Designing a nanobody against a streptococcal threonine/serine exporter-like protein

Our target is a threonine/serine exporter-like N-terminal domain-containing protein from Streptococcus, possibly just one domain of it.

Target sequence: MEESRELNAVIDVIMLAGTILLKSGSEIHRVEDTMIRIAHSQGIVDCNVLAMPAAIFFSIENTNISRMKRVTSSSYNIEKVCDVNQISRQLVGAD

Starting nanobody, numbered sequentially along the chain: QVQLQESGGGLVQAGGSLRLSCAASRSALRPNSMNWYRQPPGMQRELVATITNDGSTDYADSVKGRFTISRDRARNTVYLQMNSLKPEDTGVYYCNAVVEFRLLGSGEDYWGQGTQVTVSS

Nothing here has been tested at the bench, so every structure and every effect on binding is a computed prediction.

In round one, the binder takes three mutations: A28I, L29I and E100D. In CDR1, A28 forms a backbone hydrogen bond with target V45 and L29 rests against target I44, while E100 in CDR3 only grazes target Q42. The trio is predicted to weaken binding. No reliable pose emerges, and we cannot say which mutation is responsible, so we keep the starting design.

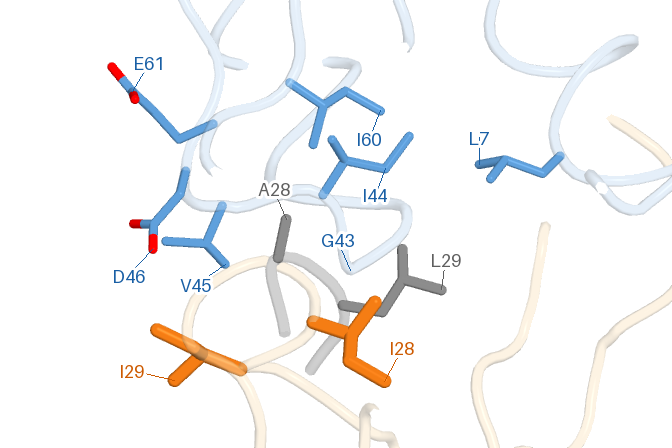
A28I and L29I near target I44 and V45, with old side chains in gray, new ones in orange and target residues in blue. Here and below, any dashes link polar atoms that lie close in one sampled model; some don't hold up in repeat predictions, and the text doesn't count them.

Round two is L103N, in CDR3. The leucine lies against target V13, Q42 and L91, and its backbone hydrogen-bonds to Q42. The mutation is predicted to be deleterious, and the complex has no dependable pose. Asparagine is close to leucine in size but polar, so it probably suits this greasy patch poorly.

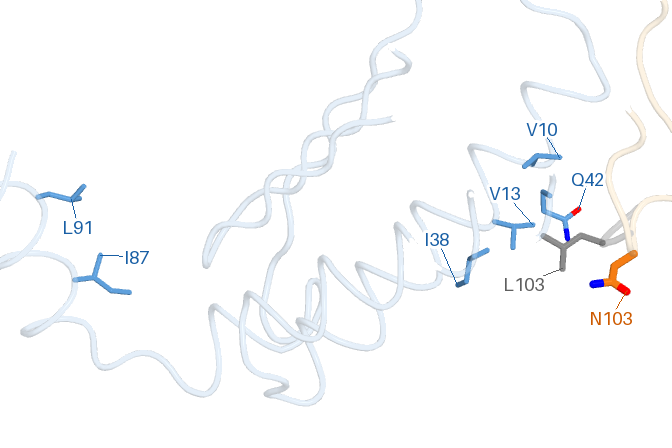
L103N with target V10, V13, Q42 and L91.

Round three pairs A28S with F101Y. Binder A28 has its backbone bond to target V45, and F101 sits on the target helix at E6, L7 and V10. Together they are predicted to be neutral. The serine keeps the backbone bond and adds a hydrogen bond to the backbone of target E61, and the tyrosine covers the same three residues. Meanwhile, binder R102 loses its bond to the backbone of target L91. Gain and loss may cancel, and neither mutation is kept.

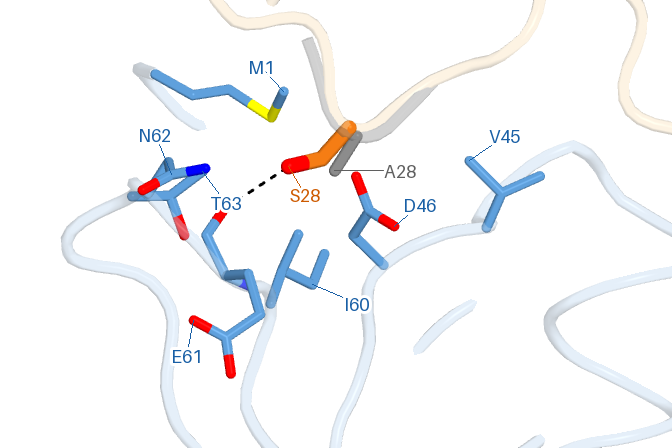
A28S with target V45, I60 and E61.

Round four combines F101Y with R102Q. Binder F101 touches target E6, L7 and V10, while R102 bonds through its backbone to target Q42 and also reaches the backbone of L91. This pair is predicted to strengthen binding. Y101 contacts E6 and V10, and Q102 keeps the backbone bond while trading the L91 link for a second hydrogen bond to Q42. Glutamine can both donate and accept, which may make it a good partner for another glutamine, though neither mutation is tried alone. Both enter the best design so far.

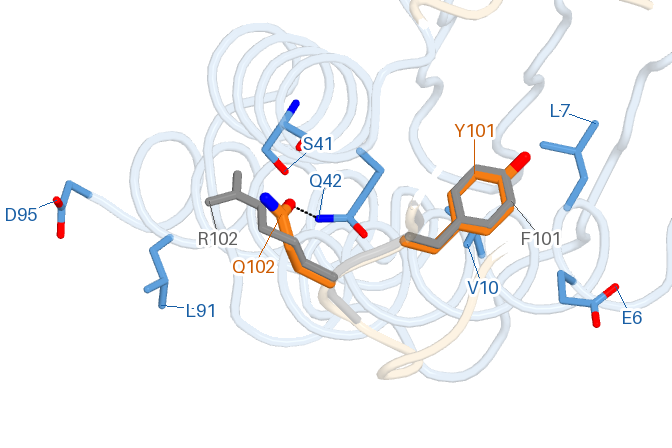
F101Y and R102Q with target E6, L7, V10, Q42 and L91.

In round five we have L104Y, replacing a CDR3 leucine that leans on target E6, A9 and V10. Binding is predicted to weaken sharply. There is no trustworthy pose to inspect, but a long aromatic side chain may be too much for this spot on the helix.

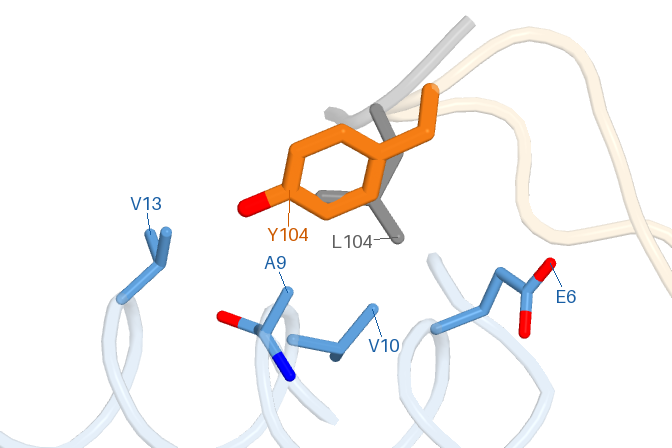
L104Y with target E6, A9, V10 and V13.

Round six gives the same leucine, still against target E6, A9 and V10, a small polar replacement: L104S. It is predicted to be strongly deleterious, again without a settled pose. Serine presumably offers too little nonpolar surface to cover the helix. The leucine stays.

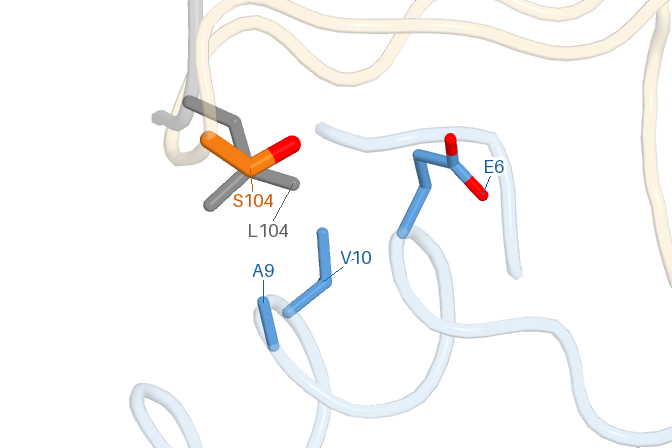
L104S with target E6, A9 and V10.

Round seven brings L29I and L103S. Binder L29 touches target I44, and L103 now contacts target V13 and Q42, keeping its backbone bond to the latter. The pair is predicted to weaken binding greatly, and no convincing pose is found. Losing the hydrophobic side chain at 103 is a plausible cause, given round two, but L29I may contribute.

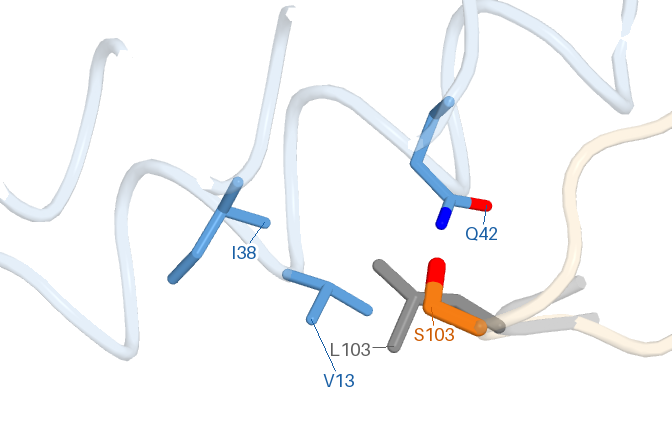
L103S, with the variant laid onto the earlier design's pose, near target V13, I38 and Q42.

Round eight is A28Y. The binder's alanine offers just its backbone bond to target V45. This mutation is predicted to be beneficial. The tyrosine preserves that bond and lays its ring against target L7, I60, T63 and I65. It seems to fill a mostly hydrophobic surface that alanine and serine are too short to cover. Y28 joins the best design so far.

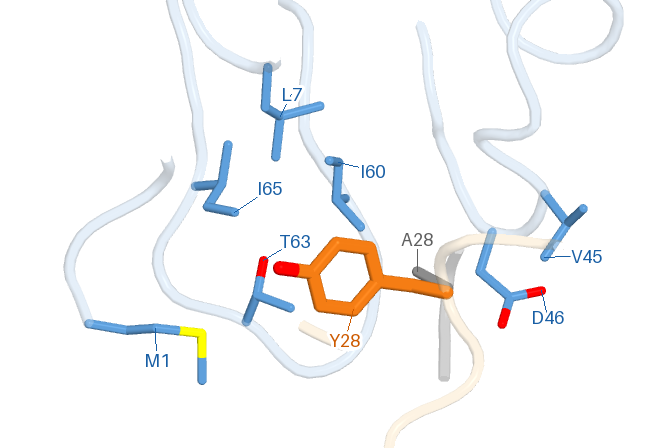
A28Y with target L7, V45, I60, T63 and I65.

For round nine, the mutation is L103K, at the binder leucine that meets target V13 and Q42. A large loss of binding is predicted, and the pose becomes uncertain. Lysine has a stretch of hydrocarbon, but its charged tip would probably be costly to bury here.

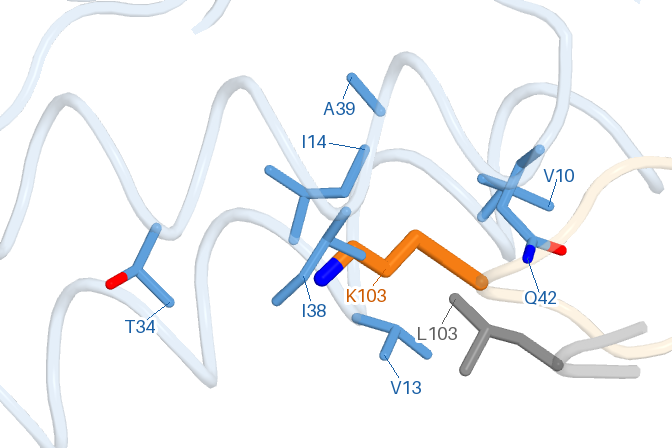
L103K, with the variant laid onto the earlier design's pose, among target V10, V13, I14, I38 and Q42.

Round ten, L103F, puts an aromatic ring in place of that leucine beside target V13 and Q42. This is predicted to be highly deleterious, with no reliable pose. Hydrophobicity alone is apparently not enough, and the site may lack room for a broad, flat ring. We keep L103.

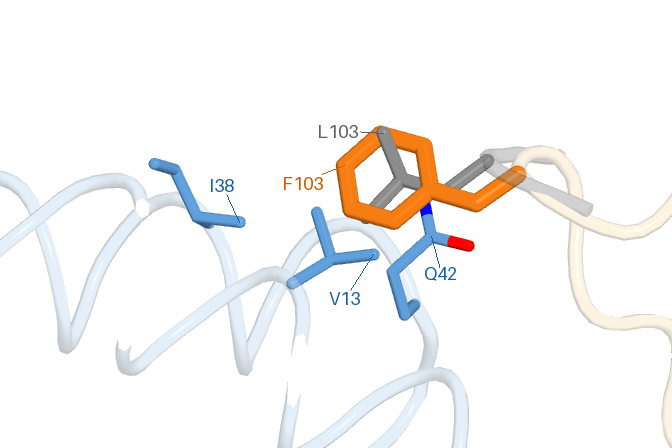
L103F with target V13, I38 and Q42.

Round eleven is L104I, an isomer swap at the binder residue touching target E6, A9 and V10. It is predicted to strengthen binding. Isoleucine touches the same three residues, and elsewhere binder Q1 gains a hydrogen bond to the backbone of target E2. Those contacts don't really explain the gain, although the tyrosine and serine results suggest a need for a medium-sized aliphatic side chain. I104 is carried forward.

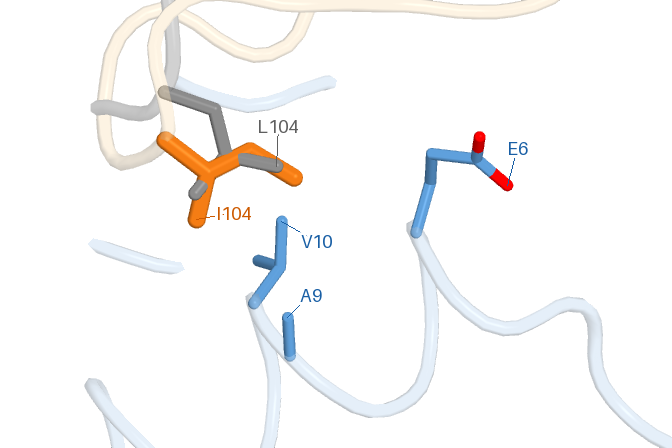
L104I, with the old binder laid onto the new pose, beside target E6, A9 and V10.

In round twelve, Y101I replaces the binder's ring that currently spans target E6, L7 and V10. Binding is predicted to be much weaker, and no dependable pose remains. Both phenylalanine and tyrosine are accommodated here, so a flat aromatic face probably covers the helix in a way isoleucine cannot. The tyrosine stays.

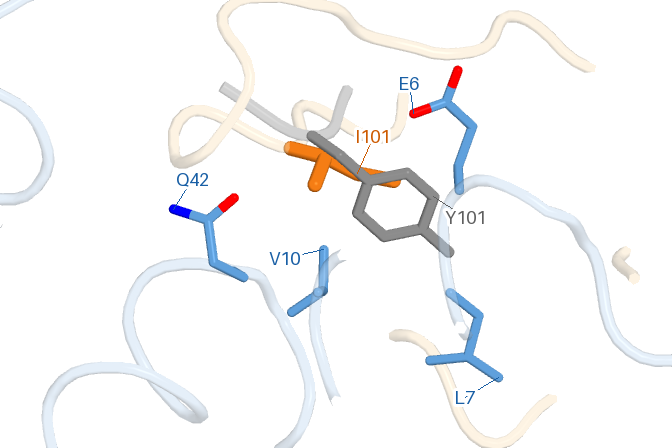
Y101I with target E6, L7, V10 and Q42.

Round thirteen applies R30I, E100Y and E108D. Binder R30 lies against target G43 and V45, shares a backbone bond with G43 and hydrogen-bonds to the backbone of H40. Binder E100 brushes target Q42, and E108 hydrogen-bonds to target S4 while sitting near the like-charged E6. The combination is predicted to be beneficial. I30 keeps the G43 and V45 contacts but not the H40 bond, Y100 still only brushes Q42, and D108 retains both the S4 bond and the acidic neighbor. Binder Q102 also loses its second bond to Q42. An aliphatic residue may suit target V45, but the contacts leave the gain unexplained and no single mutation can claim it. All three enter the best design so far.

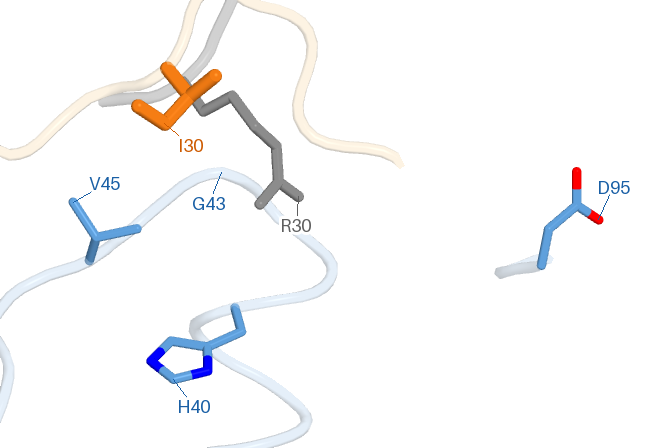
R30I with target H40, G43 and V45.

Round fourteen is L103D. By now the binder's leucine contacts target V10, V13, Q42 and L91, with its backbone still bonded to Q42. The mutation is predicted to weaken binding severely, leaving no credible pose. A carboxylate among these mostly nonpolar residues would likely give up its water and get little in return.

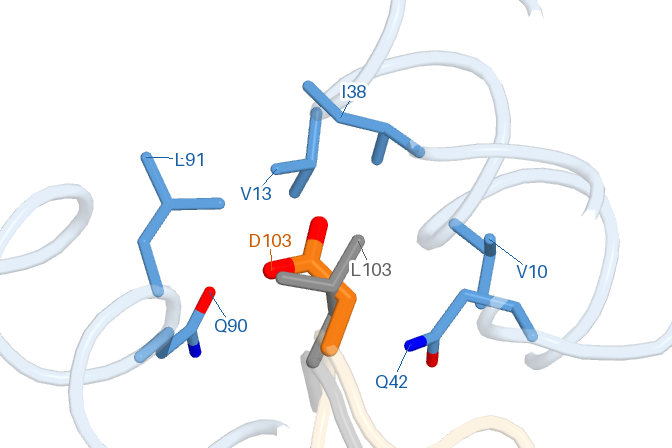
L103D, with the variant laid onto the earlier design's pose, near target V10, V13, Q42 and L91.

Round fifteen tries I30L, where the binder's isoleucine rests on target G43 and V45 and shares a backbone bond with G43. The swap is predicted to be neutral. Leucine reproduces all those contacts, suggesting that branching matters little here, and we stay with I30.

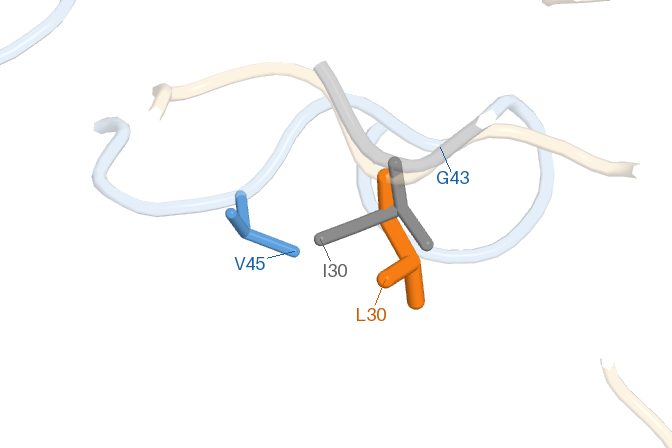
I30L with target G43 and V45.

Round sixteen is N32S, at a CDR1 residue with no consistent contact to the target. It is predicted to strengthen binding. The serine makes no steady contact either, but binder Y101 now reaches target I44, and binder Q102 regains its second bond to target Q42. The effect is probably indirect, perhaps through the way CDR3 settles. S32 is kept.

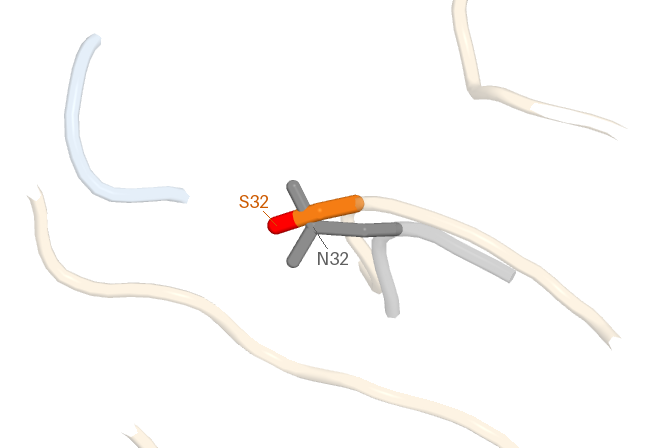
N32S, with no target residue close enough to be drawn.

That gives us the best design overall, carrying A28Y, R30I, N32S, E100Y, F101Y, R102Q, L104I and E108D. It is predicted to bind far more strongly than the starting nanobody, and its modelled interface is confident.

Final sequence: QVQLQESGGGLVQAGGSLRLSCAASRSYLIPSSMNWYRQPPGMQRELVATITNDGSTDYADSVKGRFTISRDRARNTVYLQMNSLKPEDTGVYYCNAVVYYQLIGSGDDYWGQGTQVTVSS

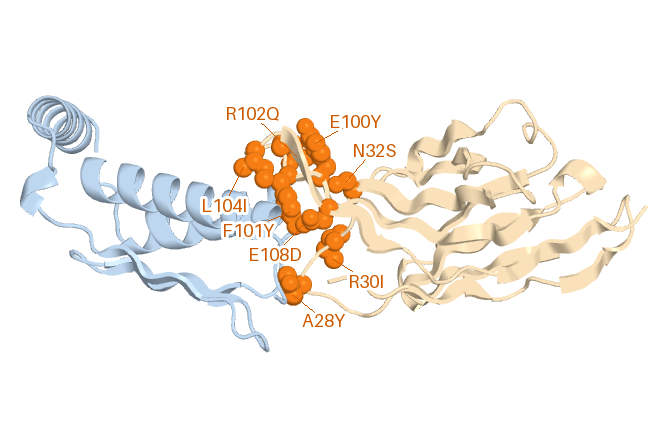
The whole final complex, with the target in pale blue, the binder in pale orange and side chains that differ from the start as orange spheres.

So what does this target want? The predictions favor a hydrophobic CDR3 laid along the helix from target E6 to V13. That means an aromatic ring at binder position 101, leucine at 103 against target V10, V13 and Q42, and a medium-sized aliphatic residue at 104, with isoleucine preferred. In CDR1, they favor tyrosine at 28 to cover target L7, I60, T63 and I65, accept isoleucine or leucine at 30, and prefer serine to asparagine at 32.

Hydrogen bonds hold this arrangement in the modelled complex. The backbones of binder 28 and 30 pair with target V45 and G43, and those of 102 and 103 bond to target Q42. Binder Q102 adds another bond to Q42 and D108 bonds to target S4, though neither mutation is assessed alone.

The predictions argue against polar, charged or aromatic replacements at binder 103, tyrosine or serine at 104, and isoleucine at 101. L29I deserves caution too, but it appears only alongside other mutations, so its own effect is unknown.